Scientist: What stands out at this site on cellular retinoic acid-binding protein 1?

Colleague: A phenylalanine on one of its helices, which the nanobody surrounds with framework side chains. Bear in mind that all the structures and binding outcomes here are computed, and none is measured.

Scientist: The target sequence is: MPADFNGKWTLESSDKFEDYLKTLNIDFATRKIAISLSQTKVIVQDGDKFDFKTLSTFRNYEHAFTVGVEWDEYTKGLDNRHVKSLVRWEGDTLVCTQKGEKCNRGWKHWIEGDKLYLELTCEDVICVQVFKRK

The starting nanobody is: QVQLQESGGGLVQPGGSLRLSCAASGFTVIDYLMSWVRQAPGEGREWVSSILPGSDFTFYAKSVKGRFTIARDNVKNTLYLLMDSLKSDDTAVYYCAKTDLDDWGGSESWGQGTQVTVSS

Numbering sequentially along each chain, without an antibody scheme, how do they meet?

Colleague: That phenylalanine is target F28, held by binder V37, R45, W47 and W110. Binder L33, S50 and F59 gather around target I33, while binder L52 and F59 meet target F58. The nanobody's CDR3 loop covers target D27 and reaches D79, N80 and R81.

Scientist: With that as the working design, what does T99I+G105S do?

Colleague: It ranks worse. In the working design, binder T99 rests against target D27, and G105 makes a backbone hydrogen bond with the same residue. The variant cannot be placed reliably, so I can't say which swap is responsible.

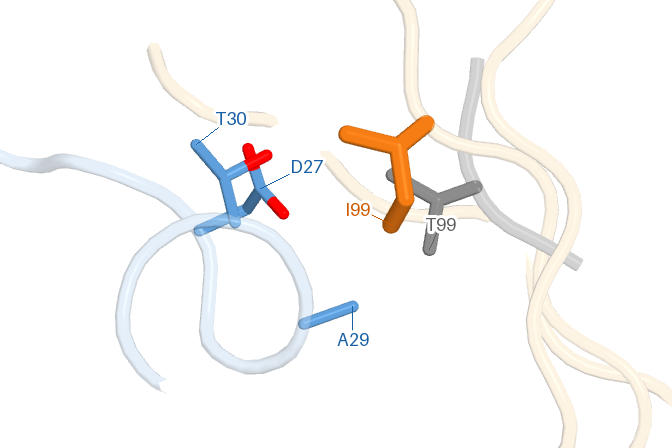
Binder swap T99I near target D27, A29 and T30, with the old side chain gray, the new one orange and target residues blue. Each close-up shows one of several predicted models, with close polar atoms joined by dashes; the text counts only contacts that most of the models share.

Scientist: How about G105L+E108D?

Colleague: Predicted binding is essentially unchanged, so the working design stays. Binder L105 loses the backbone bond to target D27 and only grazes N25. The shorter D108 gives up glutamate's packing on target D27 and its hydrogen bond to the A29 backbone, yet still puts a negative charge beside D27. The contacts don't explain why these losses cost so little.

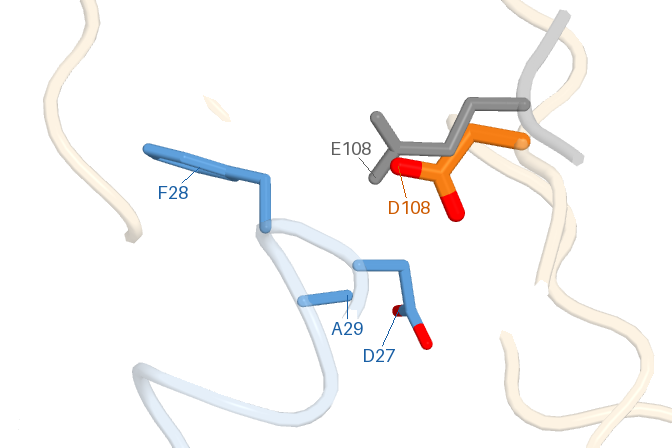
Binder swap E108D beside target D27, F28 and A29.

Scientist: And L52F, in CDR2?

Colleague: Predicted affinity decreases. Binder L52 lies against target F58, and with phenylalanine there is no dependable pose. Both side chains are hydrophobic, so the likely problem is fitting a larger, rigid ring where leucine sits.

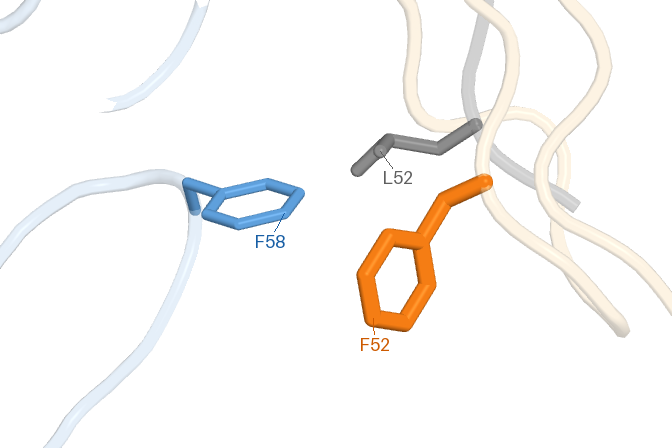
Binder swap L52F next to target F58.

Scientist: What happens with L33V+E108W?

Colleague: It scores below the working design. The pair shortens the CDR1 side chain touching target I33 and puts a bulky ring where E108 meets target D27 and A29. Lost packing or crowding could each matter, but the variant's placement is too uncertain to tell.

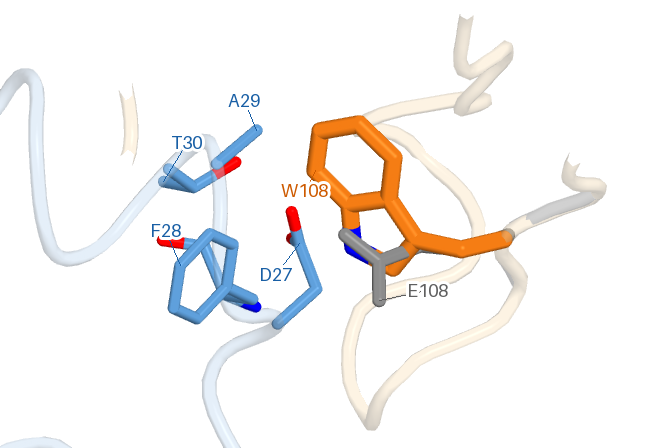
Binder swap E108W, laid onto the earlier design's pose, with target D27, F28, A29 and T30.

Scientist: What about S50T?

Colleague: The predicted effect is negative. Binder S50, in CDR2, sits against target I33 on the helix. Threonine adds just a methyl group, yet no convincing pose emerges, which suggests little room for a branch there.

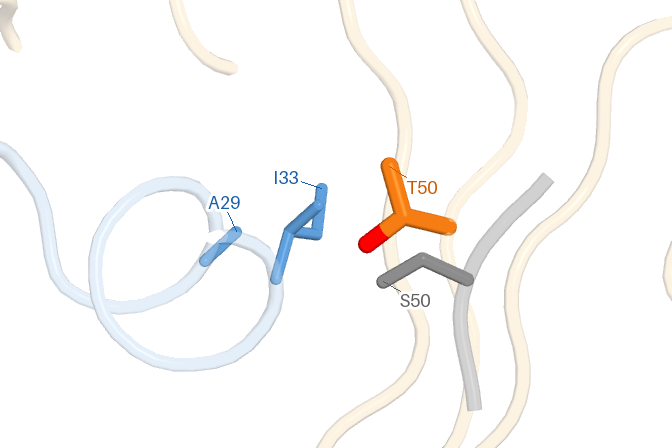
Binder swap S50T near target A29 and I33.

Scientist: How does T28I+E108L fare?

Colleague: It ranks better and becomes the working design. Binder position 28, in CDR1, has no steady target contact before or after. L108 loses glutamate's hydrogen bond but lies along target D27, F28 and A29. Plausibly, it relieves repulsion from D27 and offers the helix a nonpolar surface, though the pair doesn't isolate that swap. Elsewhere, binder L33 gains target F58, W104 trades target N80 for E101, and G105 loses its bond to target D27.

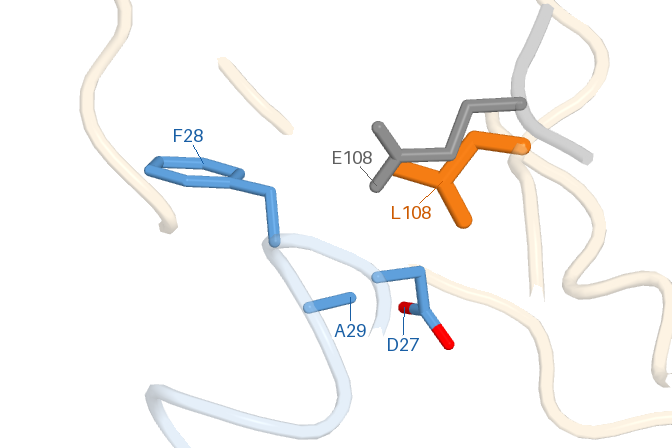
Binder swap E108L with target D27, F28 and A29.

Scientist: From there, what does L52F+G106L give?

Colleague: Predicted binding is greatly reduced, with no trustworthy pose. Binder L52 normally contacts target F58, and G106 bonds backbone to backbone with target N25. L52F was already unfavorable alone, so any added cost of replacing the flexible glycine is unclear.

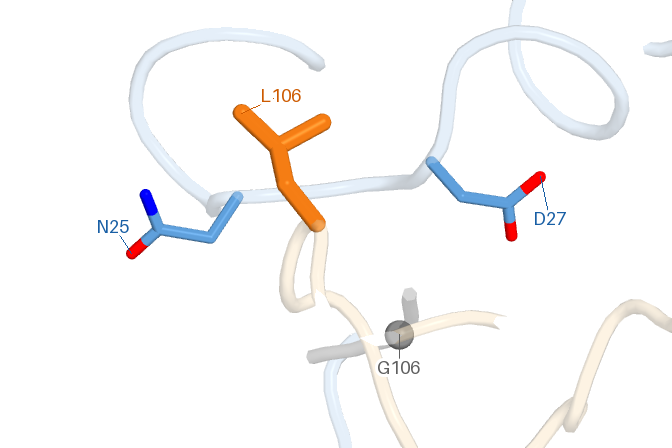
Binder swap G106L, laid onto the earlier design's pose, near target N25 and D27.

Scientist: And L101E+S107G?

Colleague: That ranks far worse. Binder L101 only brushes target R59 and N80, as S107 does target D27, and the variant has no reliable placement. Such light contacts don't explain so large a drop; perhaps one or both residues help shape CDR3.

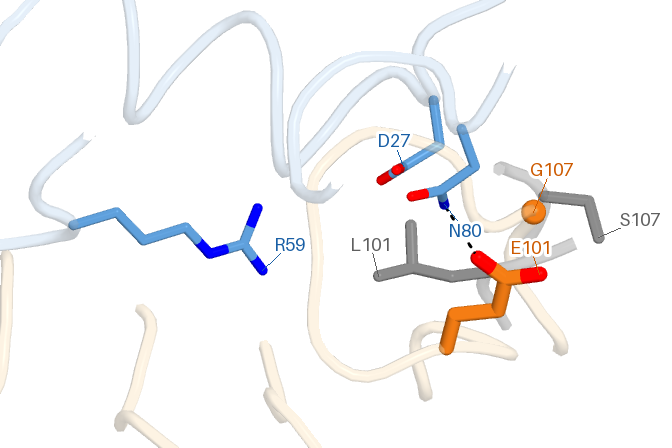
Binder swaps L101E+S107G with target D27, R59 and N80.

Scientist: What about L101H+L108K?

Colleague: Predicted affinity decreases sharply. The swaps replace one leucine at the fringe and another lying along target D27, F28 and A29. Lysine might seem a natural partner for D27, but no credible pose supports that pairing, and its effect can't be separated from histidine's.

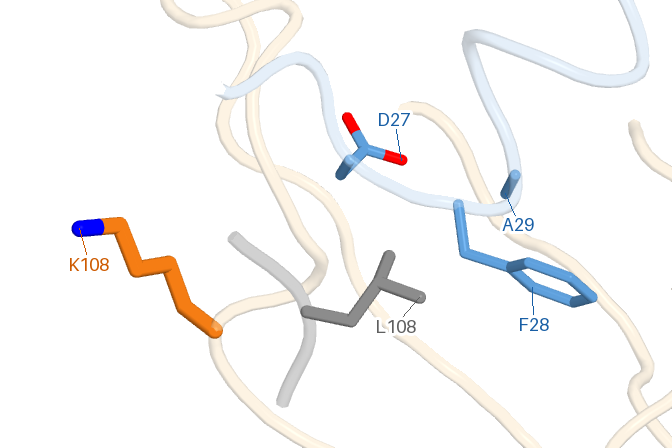
Binder swap L108K, laid onto the earlier design's pose, beside target D27, F28 and A29.

Scientist: What does T99P do?

Colleague: It scores far below the working design. Binder T99 rests on target D27 near the base of CDR3. Proline removes both the hydroxyl and the backbone NH, and it restricts the backbone. That may distort the loop, although the resulting geometry is uncertain.

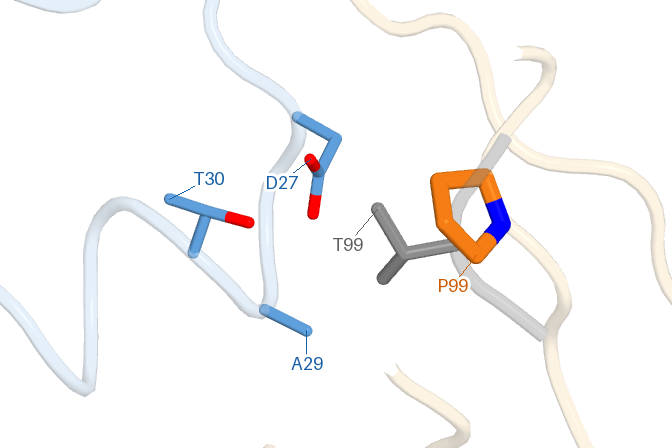
Binder swap T99P near target D27, A29 and T30.

Scientist: How about F59I+G105M?

Colleague: The predicted effect is strongly negative. In the working design, binder F59 spans target I33, L37, T57 and F58, while G105 now makes a backbone bond with target D79. The variant finds no clear pose. Isoleucine may cover too little of that patch, or methionine may disturb the loop.

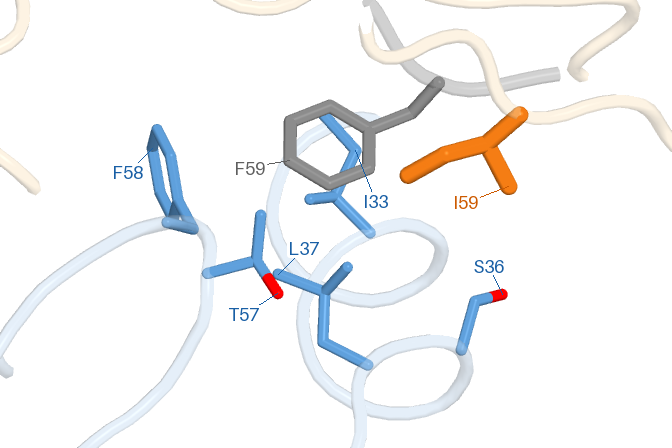
Binder swap F59I among target I33, S36, L37, T57 and F58.

Scientist: And F59V+T99Y?

Colleague: It ranks far worse and cannot be positioned with confidence. Valine offers the target patch around I33 and F58 much less surface, and tyrosine adds bulk where threonine meets target D27. Both variants lacking binder F59 fare badly, consistent with a need for its broad ring, but each carries another swap.

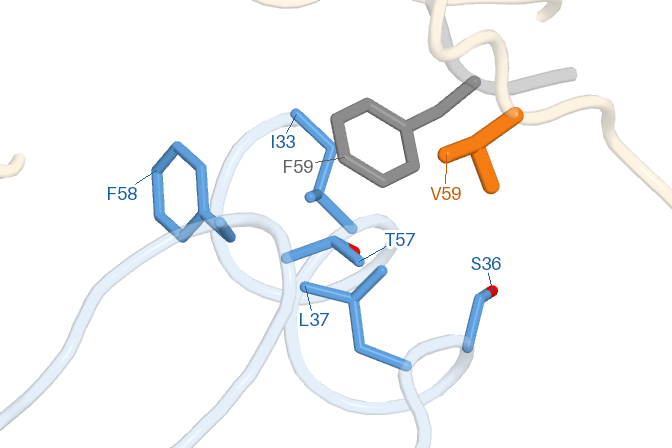
Binder swap F59V among target I33, S36, L37, T57 and F58.

Scientist: What comes of W104D+L108E?

Colleague: Predicted binding is reduced. Binder W104 lies against target R81 and E101, with a backbone hydrogen bond to R81, whereas D104 merely skims target N80. E108 hydrogen-bonds to the backbone of target F28 and A29 but brings negative charge back beside D27. Binder L33 also loses target F58. Two added acids probably suit this acidic stretch poorly, though their shares are unknown.

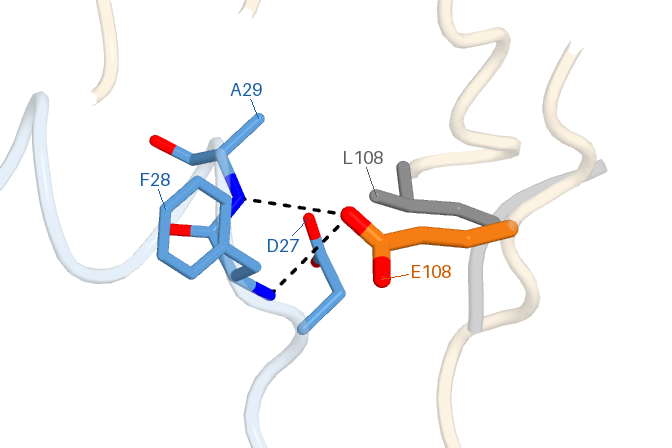
Binder swap L108E beside target D27, F28 and A29.

Scientist: What about I28T+F57K?

Colleague: Predicted affinity increases, and this becomes the working design. Binder position 28 returns to threonine, still without steady contact. In CDR2, F57 has no lasting partner, but K57 hydrogen-bonds to the backbone of target T57. A long, flexible donor suits an exposed loop carbonyl, so that bond is a plausible cause, though the swap isn't isolated. The gain comes despite binder L33 losing target F58.

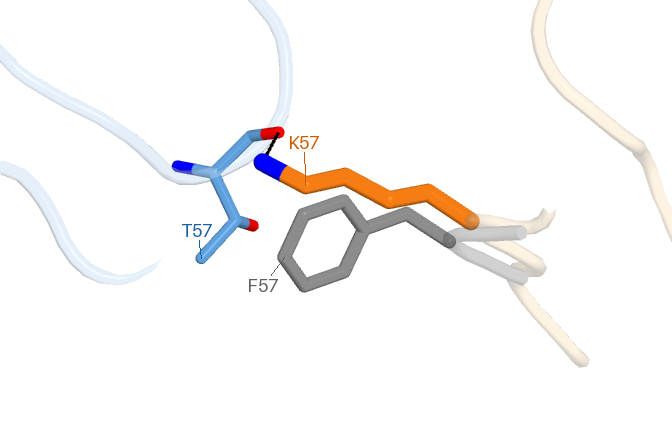
Binder swap F57K next to target T57.

Scientist: How does S107A fare on that background?

Colleague: It scores below the working design. Binder S107 touches target D27 lightly, and alanine has no steady contact. Binder W47 also loses target A29, W104 loses target E101, and G105 loses its backbone bond to target D79. The serine hydroxyl may therefore help hold CDR3 in position.

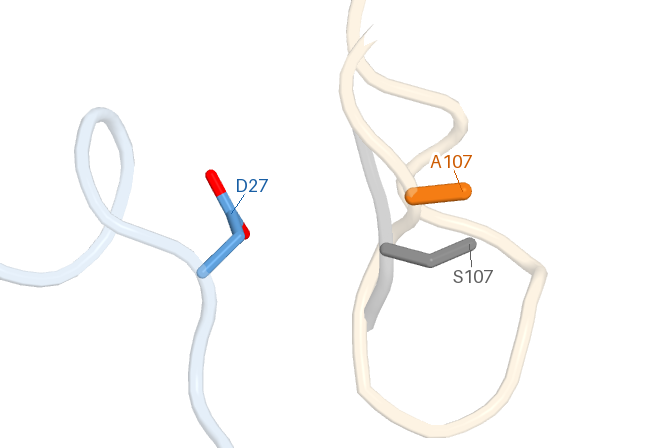
Binder swap S107A near target D27.

Scientist: And G106D?

Colleague: The predicted effect is negative. Aspartate forms a salt bridge with target R31 in place of glycine's backbone bond to target N25. Meanwhile, binder R45 loses target F28, T99 loses a hydrogen bond to target D27, and W104 loses target E101. The new charge pair seems to come at the expense of the wider fit.

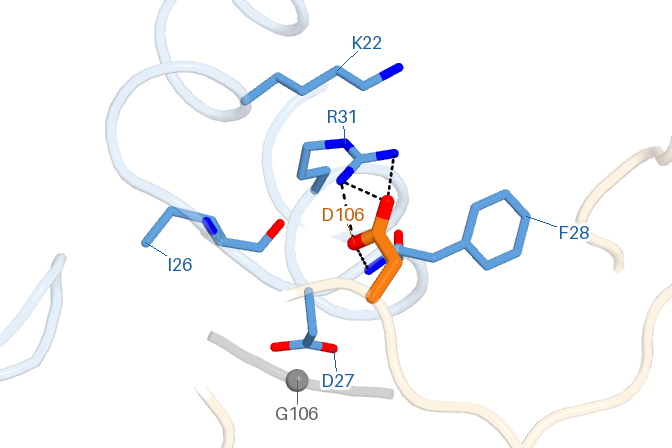
Binder swap G106D, with the old binder laid onto the new pose, among target K22, I26, D27, F28 and R31.

Scientist: What does L108Y do?

Colleague: It ranks far worse. Tyrosine keeps leucine's packing on target D27 and F28, and adds hydrogen bonds to D27 and the backbone of F28 and A29. However, binder R45, T99 and W104 lose the same contacts as with G106D. The large ring may shift the nanobody enough to outweigh its local gains.

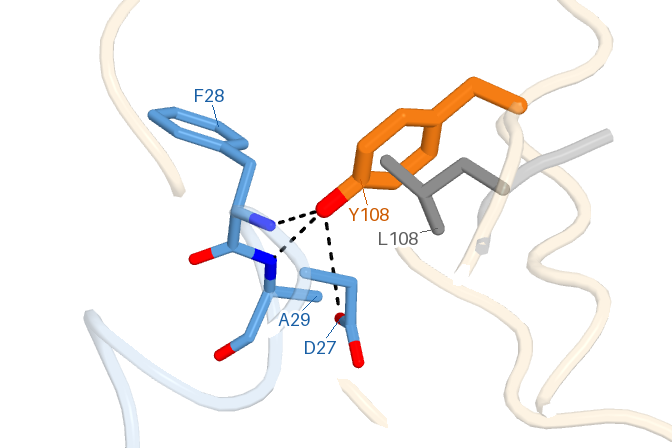
Binder swap L108Y beside target D27, F28 and A29.

Scientist: And W104K?

Colleague: Predicted binding is improved, and the swap is kept. Like tryptophan in the working design, K104 makes a backbone bond with target D79 and lies against target R81 and E101, so the contacts alone don't explain the gain. Its positive charge may complement D79 and E101 while its long chain preserves packing, which also fits the poorer result for the variant carrying W104D.

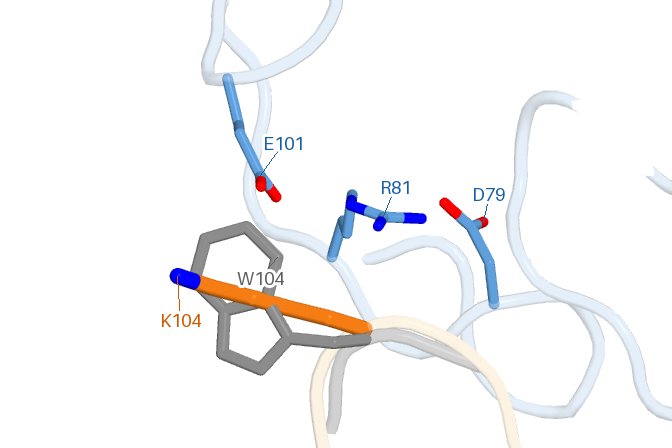
Binder swap W104K with target D79, R81 and E101.

Scientist: Which design ranks best overall?

Colleague: The one carrying F57K+W104K+E108L. It scores far above the start, and its predicted interface is moderately confident.

Its sequence is: QVQLQESGGGLVQPGGSLRLSCAASGFTVIDYLMSWVRQAPGEGREWVSSILPGSDKTFYAKSVKGRFTIARDNVKNTLYLLMDSLKSDDTAVYYCAKTDLDDKGGSLSWGQGTQVTVSS

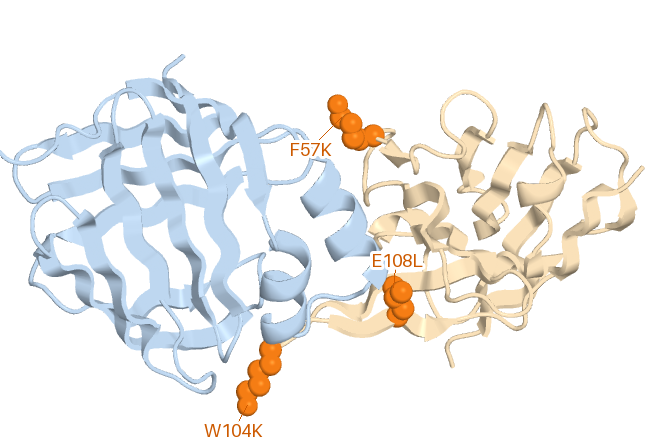
The whole final complex, with the target pale blue, the binder pale orange and the side chains changed by F57K+W104K+E108L as orange spheres.

Scientist: So what does this target want from a binder?

Colleague: The predictions favor a closely fitted, largely hydrophobic core: binder V37, R45, W47 and W110 around target F28, with L33, a small S50, L52 and an aromatic F59 covering target I33 and F58. In CDR3 they favor threonine at 99, serine at 107 and glycine at 106, whose backbone bonds to target N25. Binder G105 bonds to target D79, though leucine there is tolerated in one pair.

Beside target D27, a neutral, medium-sized leucine at binder 108 fares best. At the edges, the best design has lysines at binder 57 and 104, facing a backbone carbonyl and acidic side chains. The predictions argue against extra bulk at binder 50, 52 and 108, proline at 99, and added acids in CDR3. They also warn against chasing a new hydrogen bond or salt bridge when contacts elsewhere are lost along with it.